Variants of a minibinder against AseR

The target is the HTH-type transcriptional repressor AseR from Bacillaceae.

Target sequence: MKLDKPIWDLERASVVFKLLADRTRLTIMKILEYQECCVCELVEIFQVSQPSISQHLRKLRDAGLVQEEKRGQWTYYALNEESNDFPMVQTILKQLPDQGTKLKAVQQKGDLHCSS

Starting binder sequence: PSPAEREVRELERALLEAAERADSEFLRELTQLAIRSVFGSDAPLTDDNKADMAIVFLRALIRYLVA

In silico complex, binder last:
């Protein structure tokens, strides 16, 4: 996959680094690299309150690093691959260990009501 | 200093040397920004966890901007 060269300046880099200098937000982004998911899946993975996860997702969305899509009554989150920041985000995420098994384990337990 | 803190300094040095060779103020400032963003974070991180996170950012810079 090739993207146009991103236009990075120090202001955008500051936004990205400050947002990703948080272990929860960084891990959320790595999970989304594997697969889009909804808030309830993240709540189950992190074992924290839904408002806490939602606040992290709002910060990432407002900065343009994730996008949301409504599917029925559920909202799914995915990496925003159309962002000019995406190539740097992707490079940061490549430095992290894979997190996809955490999501797969939650989905295999079967009783989350956010999947369609 | 811990092994992770030493690696941060080694990666920082490599990036700053690359910035000097390329006459790149942007790369120099970006390197310093990555470090300050981690170590100035209000997140509840230990110094070792901050060093590990800085290593992630600095390795990404090397791969994205230098390689």
């Amino acid at each position: 996959m090739k993207l146009d060269k991103p236009i990075w300046d120090l202001e955008r880099a500051s936004v990205v680094f400050k947002l990703l200098a948080d272990r929860t937000r960084l891990t959320i982004m790595k999970i989304l690299e594997y697969q889009e998911c909804c808030v309830c899946e993240l709540v189950e993975i992190f074992q924290v309150s839904q408002p806490s996860i939602s606040q992290h997702l709002r910060k990432l969305r407002d900065a343009g690093l994730v996008q949301e899509e409504k599917r029925g009554q559920w909202t799914y989150y995915a990496l925003n691959e159309e962002s000019n920041d995406f190539p740097m985000v992707q490079t940061i995420l490549k430095q992290l260990p894979d997190q996809g098994t955490k999501l797969k384990a939650v989905q295999q337990k079967g009783d989350l009501h956010c999947s369609s | 200093p811990s092994p992770a803190e030493r690696e941060v300094r080694e990666l920082e040095r490599a990036l700053l040397e690359a910035a000097e060779r390329a006459d790149s103020e942007f790369l120099r400032e970006l390197t310093q920004l990555a470090i300050r963003s981690v170590f100035g974070s209000d997140a509840p991180l230990t110094d070792d966890n901050k060093a590990d996170m800085a290593i992630v950012f600095l390795r990404a810079l090397i791969r994205y901007l230098v390689a």

All structures and changes in binding described here are computed predictions, with no measurement to confirm them.

Design 1. What does F57E do in the binder's third helix, where F57 lies against target F17, L20, A21 and I92? Prediction: It ranks far worse than the start, which remains the working design. No reliable complex emerges, probably because glutamate puts a charge into a hydrophobic patch.

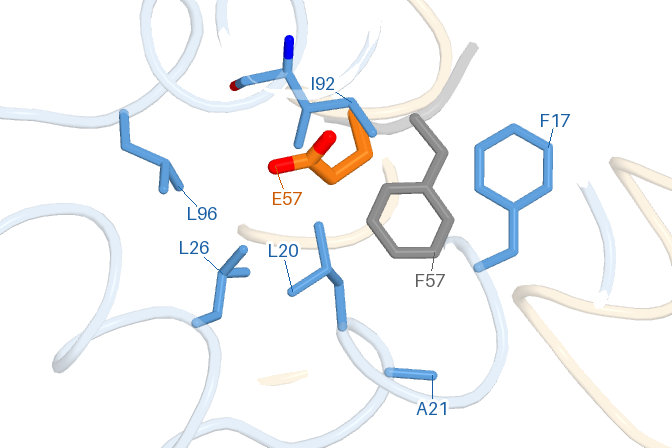
F57E overlaid on the earlier pose near target F17, L20 and I92, with the old side chain gray, the new one orange and target residues blue. The close-ups each come from a single predicted structure, whose polar contacts are dashed; the text follows the consensus of the predictions, so the two can differ.

Design 2. How does A34F fare, enlarging a second-helix alanine that touches target F17? Prediction: A much weaker binder is expected. Its placement is uncertain, and the likely cause is too little room for another ring beside target F17.

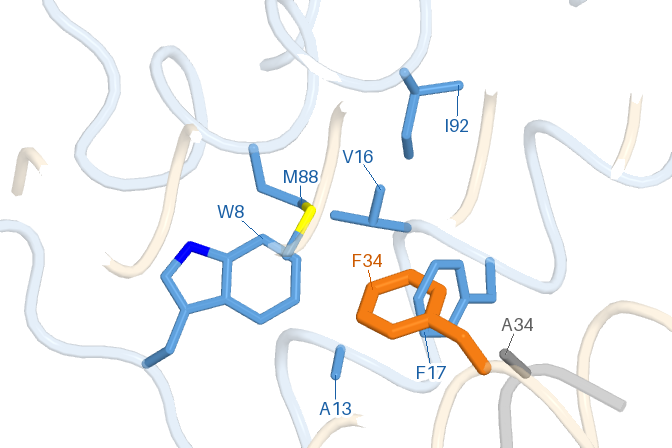
A34F overlaid on the earlier pose, with target W8, F17 and M88.

Design 3. What follows from S37V, a turn further along, where serine meets target F17 and K18? Prediction: The edit is very damaging. No dependable binding mode is found; branched valine may crowd a spot suited to a small, polar side chain.

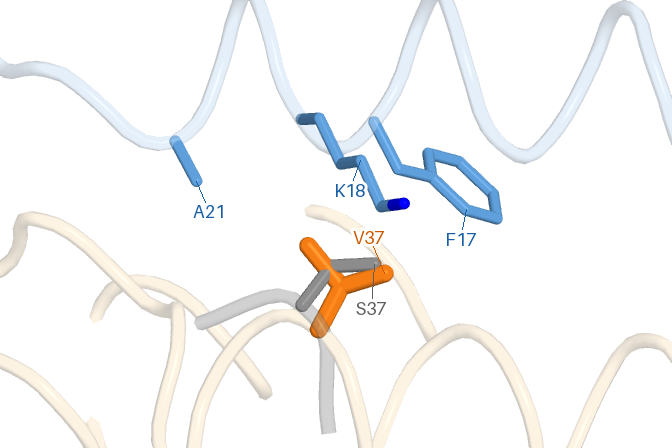
S37V with target F17, K18 and A21.

Design 4. What if F57R puts a positive charge where the binder's ring meets target F17, L20, A21 and I92? Prediction: This ranks far worse, with no convincing fit. Both charges fare badly here, suggesting that the patch needs a nonpolar partner.

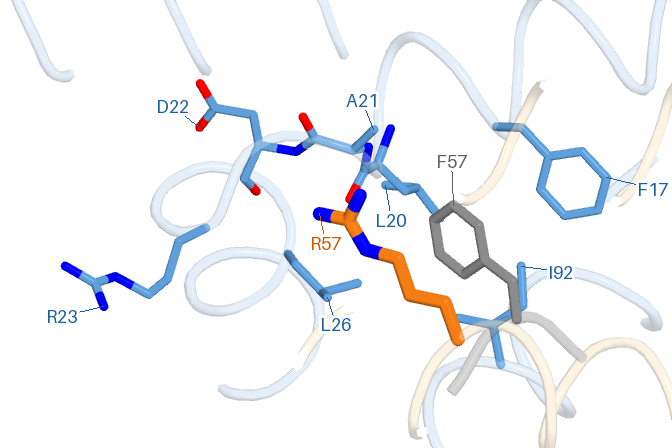
F57R overlaid on the earlier pose, with target F17, L20 and I92.

Design 5. How do R63E and L65Y act in the third helix, where R63 touches target T91 and L65 has no lasting contact? Prediction: The pair is helpful, and this becomes the working design. Binder E63 keeps target T91, forms a salt bridge with K94 and hydrogen bonds to Q95. Binder Y65 rests on target M88 and hydrogen bonds to the backbone of P6 and W8, while its own backbone pairs with target K2. Binder S24, F26 and Y64 also gain contacts along the target's N-terminal loop. Charge pairing and a hold on that loop may both contribute, but neither edit is isolated.

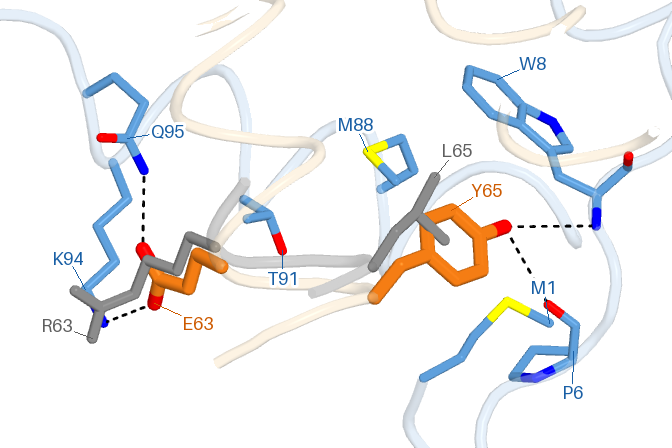
R63E and L65Y with target P6, W8, M88, K94 and Q95.

Design 6. What comes of L33V with Y64L? Second-helix L33 touches target A13, S14 and F17, and third-helix Y64 covers target K5, P6, P87, M88 and T91. Prediction: The rank is about the same, so the working design stays. Valine keeps only target S14, and leucine keeps target M88 and T91. The reduced contacts do not explain the unchanged rank.

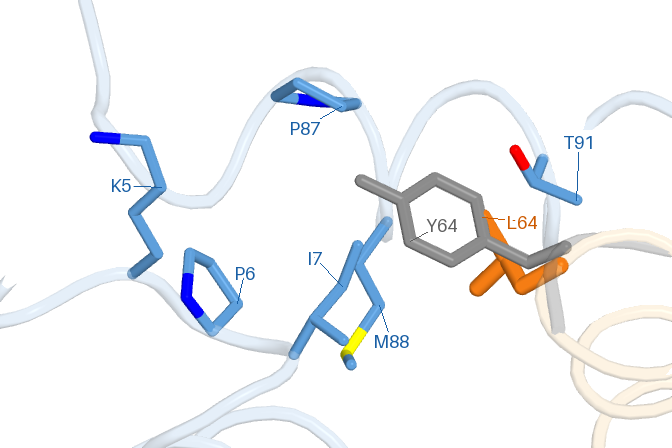
Y64L with target K5, P87, M88 and T91.

Design 7. Where do L30M and R59N lead, given that second-helix L30 meets target W8, L10 and F17, and third-helix R59 meets target Q95? Prediction: They are harmless but bring no gain and are not kept. Both positions retain their partners, and methionine adds target A13. It is plausibly an equivalent hydrophobic filler, while arginine's charge seems dispensable.

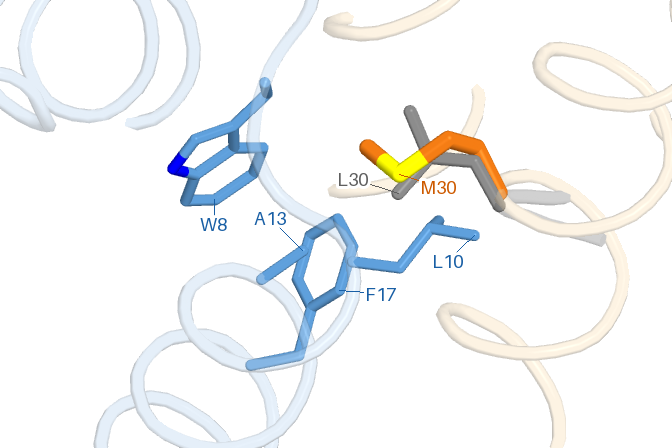
L30M with target W8, L10, A13 and F17.

Design 8. What does Y64L do alone, replacing the binder ring that covers target K5, P6, P87, M88 and T91? Prediction: It is tolerated, ranking about level, and is not adopted. Leucine again holds target M88 and T91, which may be enough packing at this position.

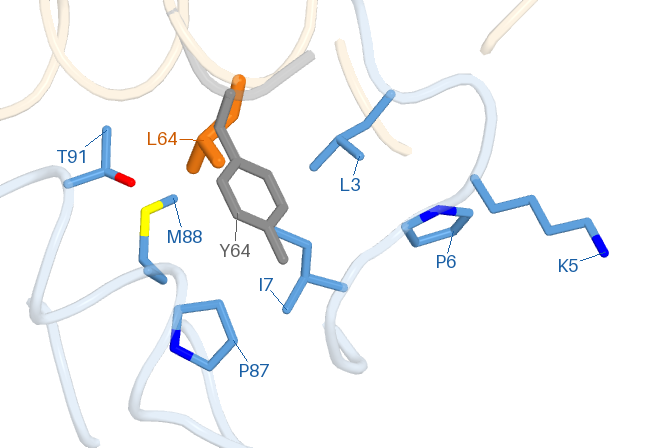
Y64L with target K5, P6, M88 and T91.

Design 9. How does F57E fare now that the binder carries E63 and Y65, with F57 still against target F17, L20, A21 and I92? Prediction: A far weaker binder is expected, and it cannot be placed reliably. The added polar contacts apparently cannot offset a charge in the hydrophobic center.

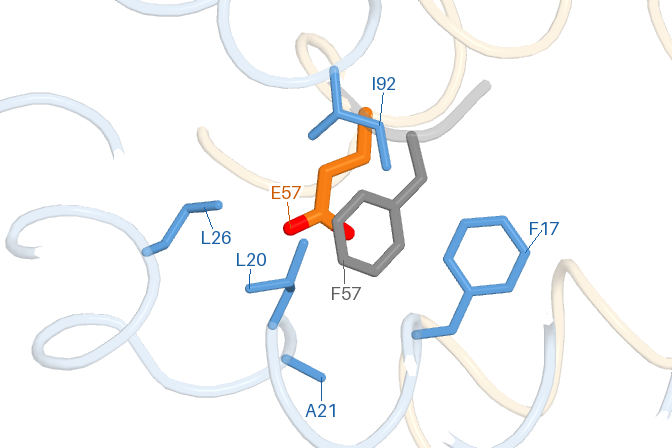
F57E overlaid on the earlier pose, with target F17, L20, A21 and I92.

Design 10. What happens when A34L, S37T, E63K and Y64V are combined? Binder A34 and S37 adjoin target F17, E63 pairs with target K94, and Y64 reaches from target K5 to T91. Prediction: The set is very harmful, leaving no trustworthy complex. Crowding at target F17 and repulsion from target K94 are both possible, but their shares cannot be separated.

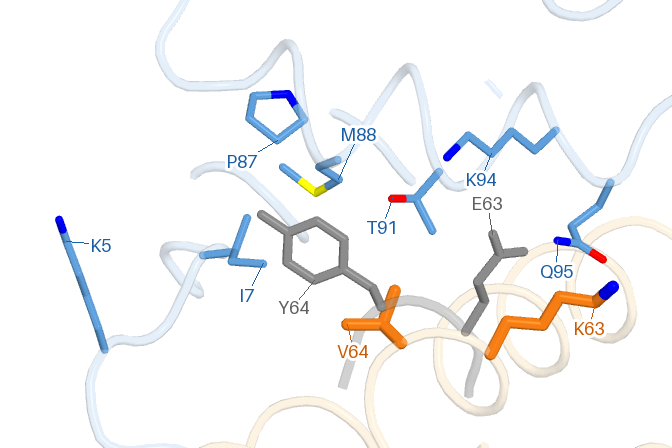
Y64V and E63K with target M88, T91 and K94.

Design 11. What is the effect of L61I, at a third-helix leucine touching target F17 and M88? Prediction: It ranks better and joins the working design. Isoleucine keeps only target F17, and the contact with target M1 passes from binder S24 to F26. Its different branching may fit more comfortably, though the contacts do not explain the gain.

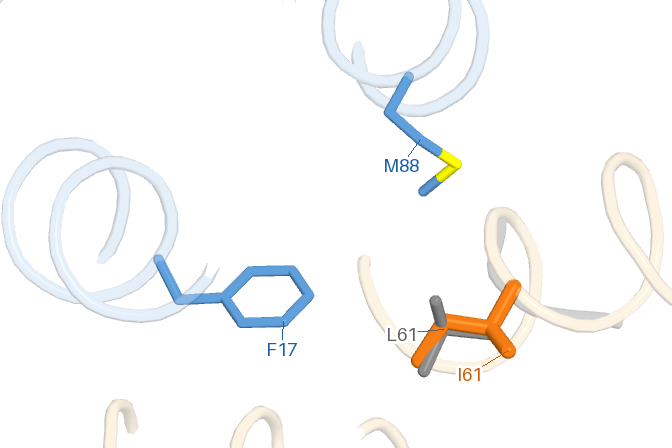
L61I with target F17 and M88.

Design 12. How do F26M, S41W, M53D and F57Y fare together? Second-helix F26 touches target M1, I7, W8 and L10, and loop residue S41 hydrogen bonds to the backbone of target A21. In the third helix, M53 meets target A21, D22 and R23, and F57 fills the hydrophobic patch. Prediction: The design ranks far worse. Binder M26 keeps only target I7, and W41 has no stable partner. Binder D53 forms a salt bridge with target R23, and Y57 hydrogen bonds to the backbone of target F17 and A21. These new bonds may not repay the lost packing and the cost of burying polar groups, though no single edit can be blamed.

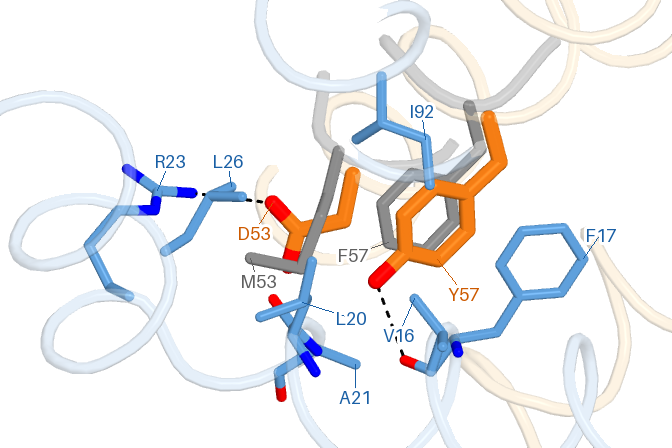
F57Y and M53D with target F17, A21 and R23.

Design 13. What about A34V, S37T, F57I and Y64E? Binder A34, S37 and F57 surround target F17, and Y64 lies on target K5, P87, M88 and T91. Prediction: The combination is harmful. Binder V34 stays on target F17, T37 moves to target S14, and E64 touches target W8. Binder I57 loses target L20, A21 and I92, so an underfilled patch is one possible cause among several.

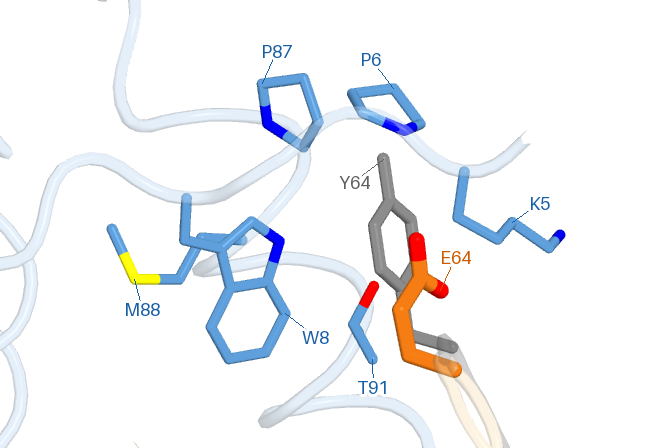
Y64E with target K5, W8, M88 and T91.

Design 14. What does Y64E do by itself, removing the binder tyrosine from target K5, P87, M88 and T91? Prediction: It ranks worse. The binder shifts, and glutamate makes only a hydrogen bond to target T91. Since leucine is tolerated in design 8, lost nonpolar packing is a likelier cause than lost aromaticity.

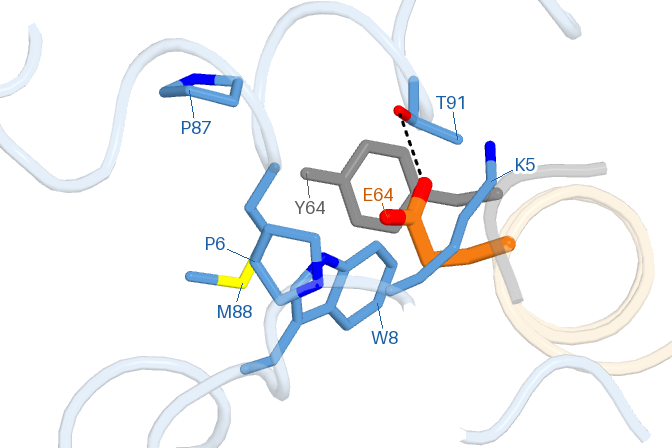
Y64E with target P87, M88 and T91.

Design 15. What results from L33H, A34V, V56M and Y64F? Binder L33 touches target A13, S14 and F17, A34 touches target F17, third-helix V56 meets target Q95 and L96, and Y64 covers target K5, P87, M88 and T91. Prediction: This is expected to be a much weaker binder. Its M56, F64 and V34 keep their partners, while H33 hydrogen bonds to target S14 but leaves A13 and F17. Polarity or crowding beside target F17 may be responsible, although the edits are not tested singly.

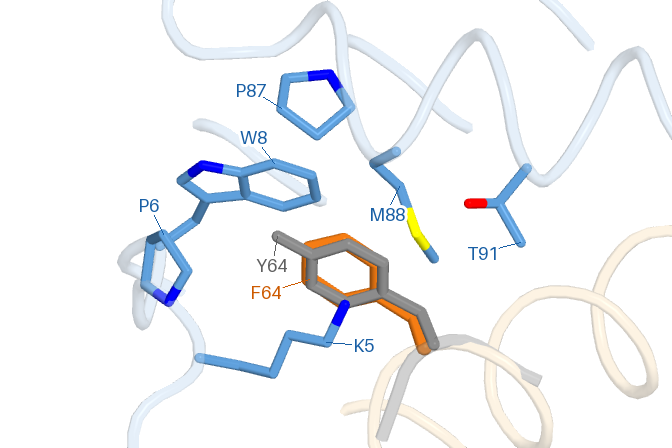
Y64F with target K5, P87, M88 and T91.

Design 16. How does the binder respond to E12R, N49E, F57I and Y64L? First-helix E12 has no regular partner, third-helix N49 grazes target R23, F57 occupies the patch around target F17, and Y64 the one around target M88. Prediction: The edits are very damaging together, and no credible arrangement emerges. Losing the ring at position 57 is a plausible but unproven cause.

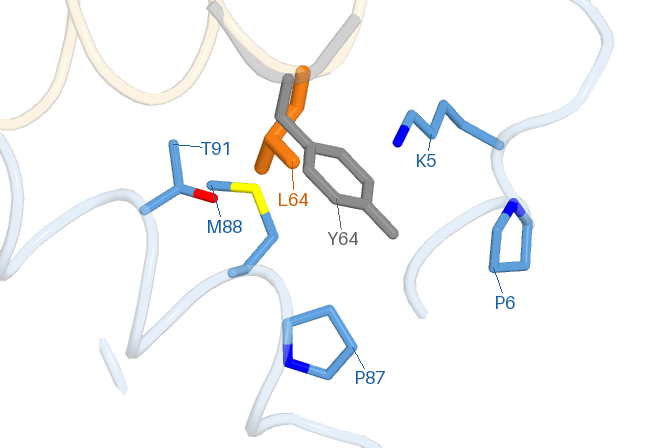
Y64L overlaid on the earlier pose, with target K5, M88 and T91.

Design 17. What do L16D, F26P, N49E and M53I bring? First-helix L16 has no lasting contact, F26 touches target M1, I7, W8 and L10, N49 brushes target R23, and M53 meets target A21, D22 and R23. Prediction: The set is advantageous, and all four enter the working design. Binder E49 forms a salt bridge with target R23, I53 sits against target A21 and L26, P26 keeps target I7, and D16 stays unengaged. Binder A22 and L27 now reach target L3, and binder R21 makes a backbone hydrogen bond with target M1. The charge pair and the rearranged loop contacts may both help, but the credit belongs to the group.

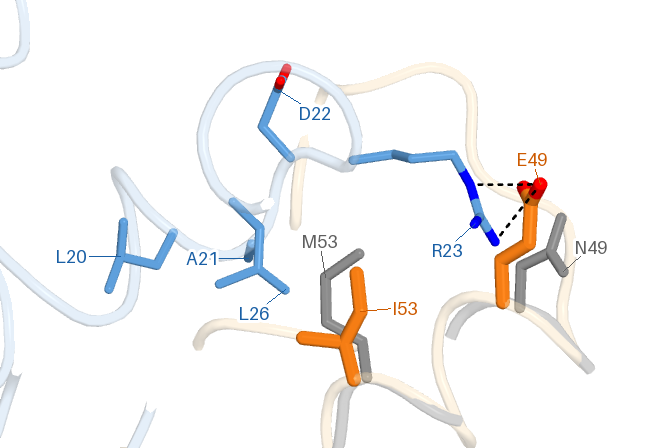
M53I and N49E with target A21, R23 and L26.

Design 18. How does Y64E fare in this setting, where the binder tyrosine covers target K5, P87, M88 and T91 and has a backbone hydrogen bond to K5? Prediction: It ranks about the same and is not kept. Glutamate retains that bond, forms a salt bridge with target K5, touches W8 and hydrogen bonds to T91. The salt bridge, absent in design 14, may compensate for the lost packing.

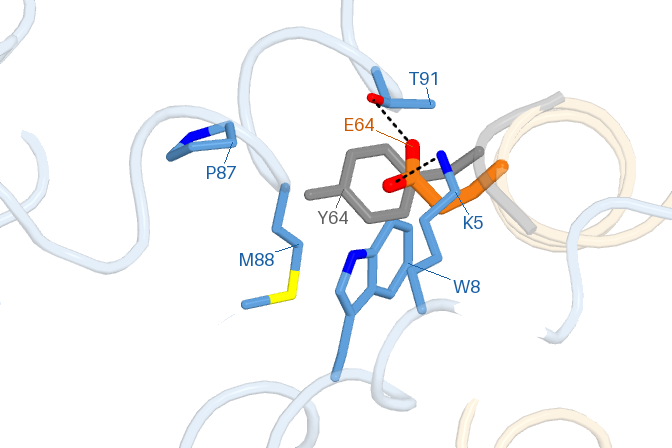
Y64E with target K5, W8 and T91.

Design 19. What does L27T do at a second-helix leucine resting on target L3 and I7? Prediction: A weaker binder is expected, so leucine stays. Threonine only skims target M1, binder R21 loses its backbone bond, and binder L30 trades target I7 and F17 for W8. A short, polar side chain probably holds this hydrophobic stretch of loop poorly.

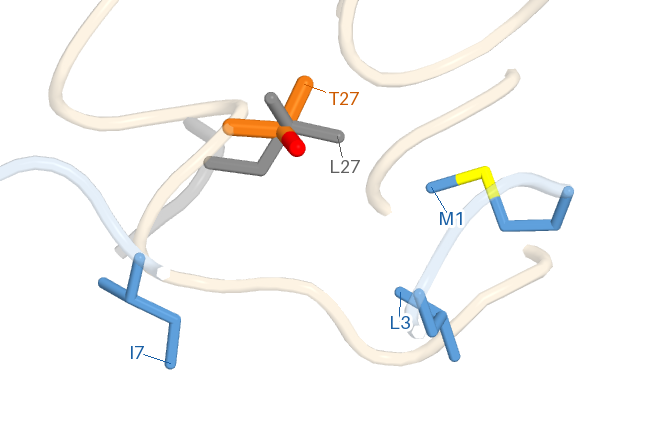
L27T with target M1, L3 and I7.

Which design ranks best overall? Design 17 does, carrying L16D, F26P, N49E, M53I, L61I, R63E and L65Y. It ranks far better than the start, and its interface is predicted with confidence.

Final binder sequence: PSPAEREVRELERALDEAAERADSEPLRELTQLAIRSVFGSDAPLTDDEKADIAIVFLRAIIEYYVA

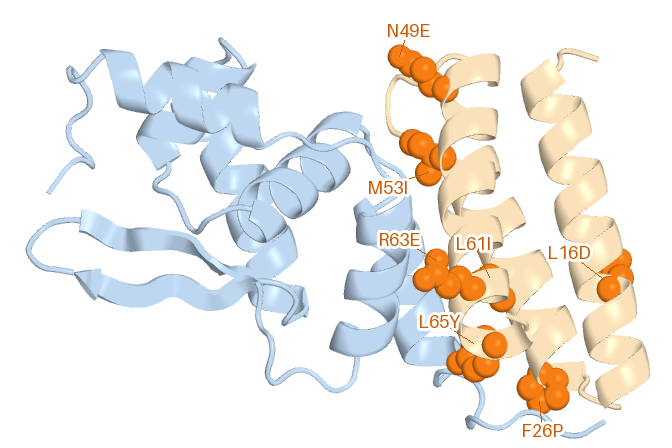
The final complex, with the target pale blue, the binder pale orange and side chains that differ from the start as orange spheres.

What does AseR want from a binder? The predictions favor a hydrophobic center, with binder F57 against target F17, L20, A21 and I92, supported by nonpolar side chains at binder positions 30, 33, 53, 56 and 60 and isoleucine at 61. Small residues suit positions 34 and 37. Around this center, the best design sets E49 against target R23 and E63 against target K94, hydrogen bonds S41 to target A21, and holds the target's N-terminal loop with L27 and Y65.

The predictions disfavor either charge at binder position 57, a large ring at 34, valine at 37 and a short polar residue at 27. Position 64 is more forgiving: tyrosine or leucine serves, but glutamate is best avoided unless it can pair with target K5.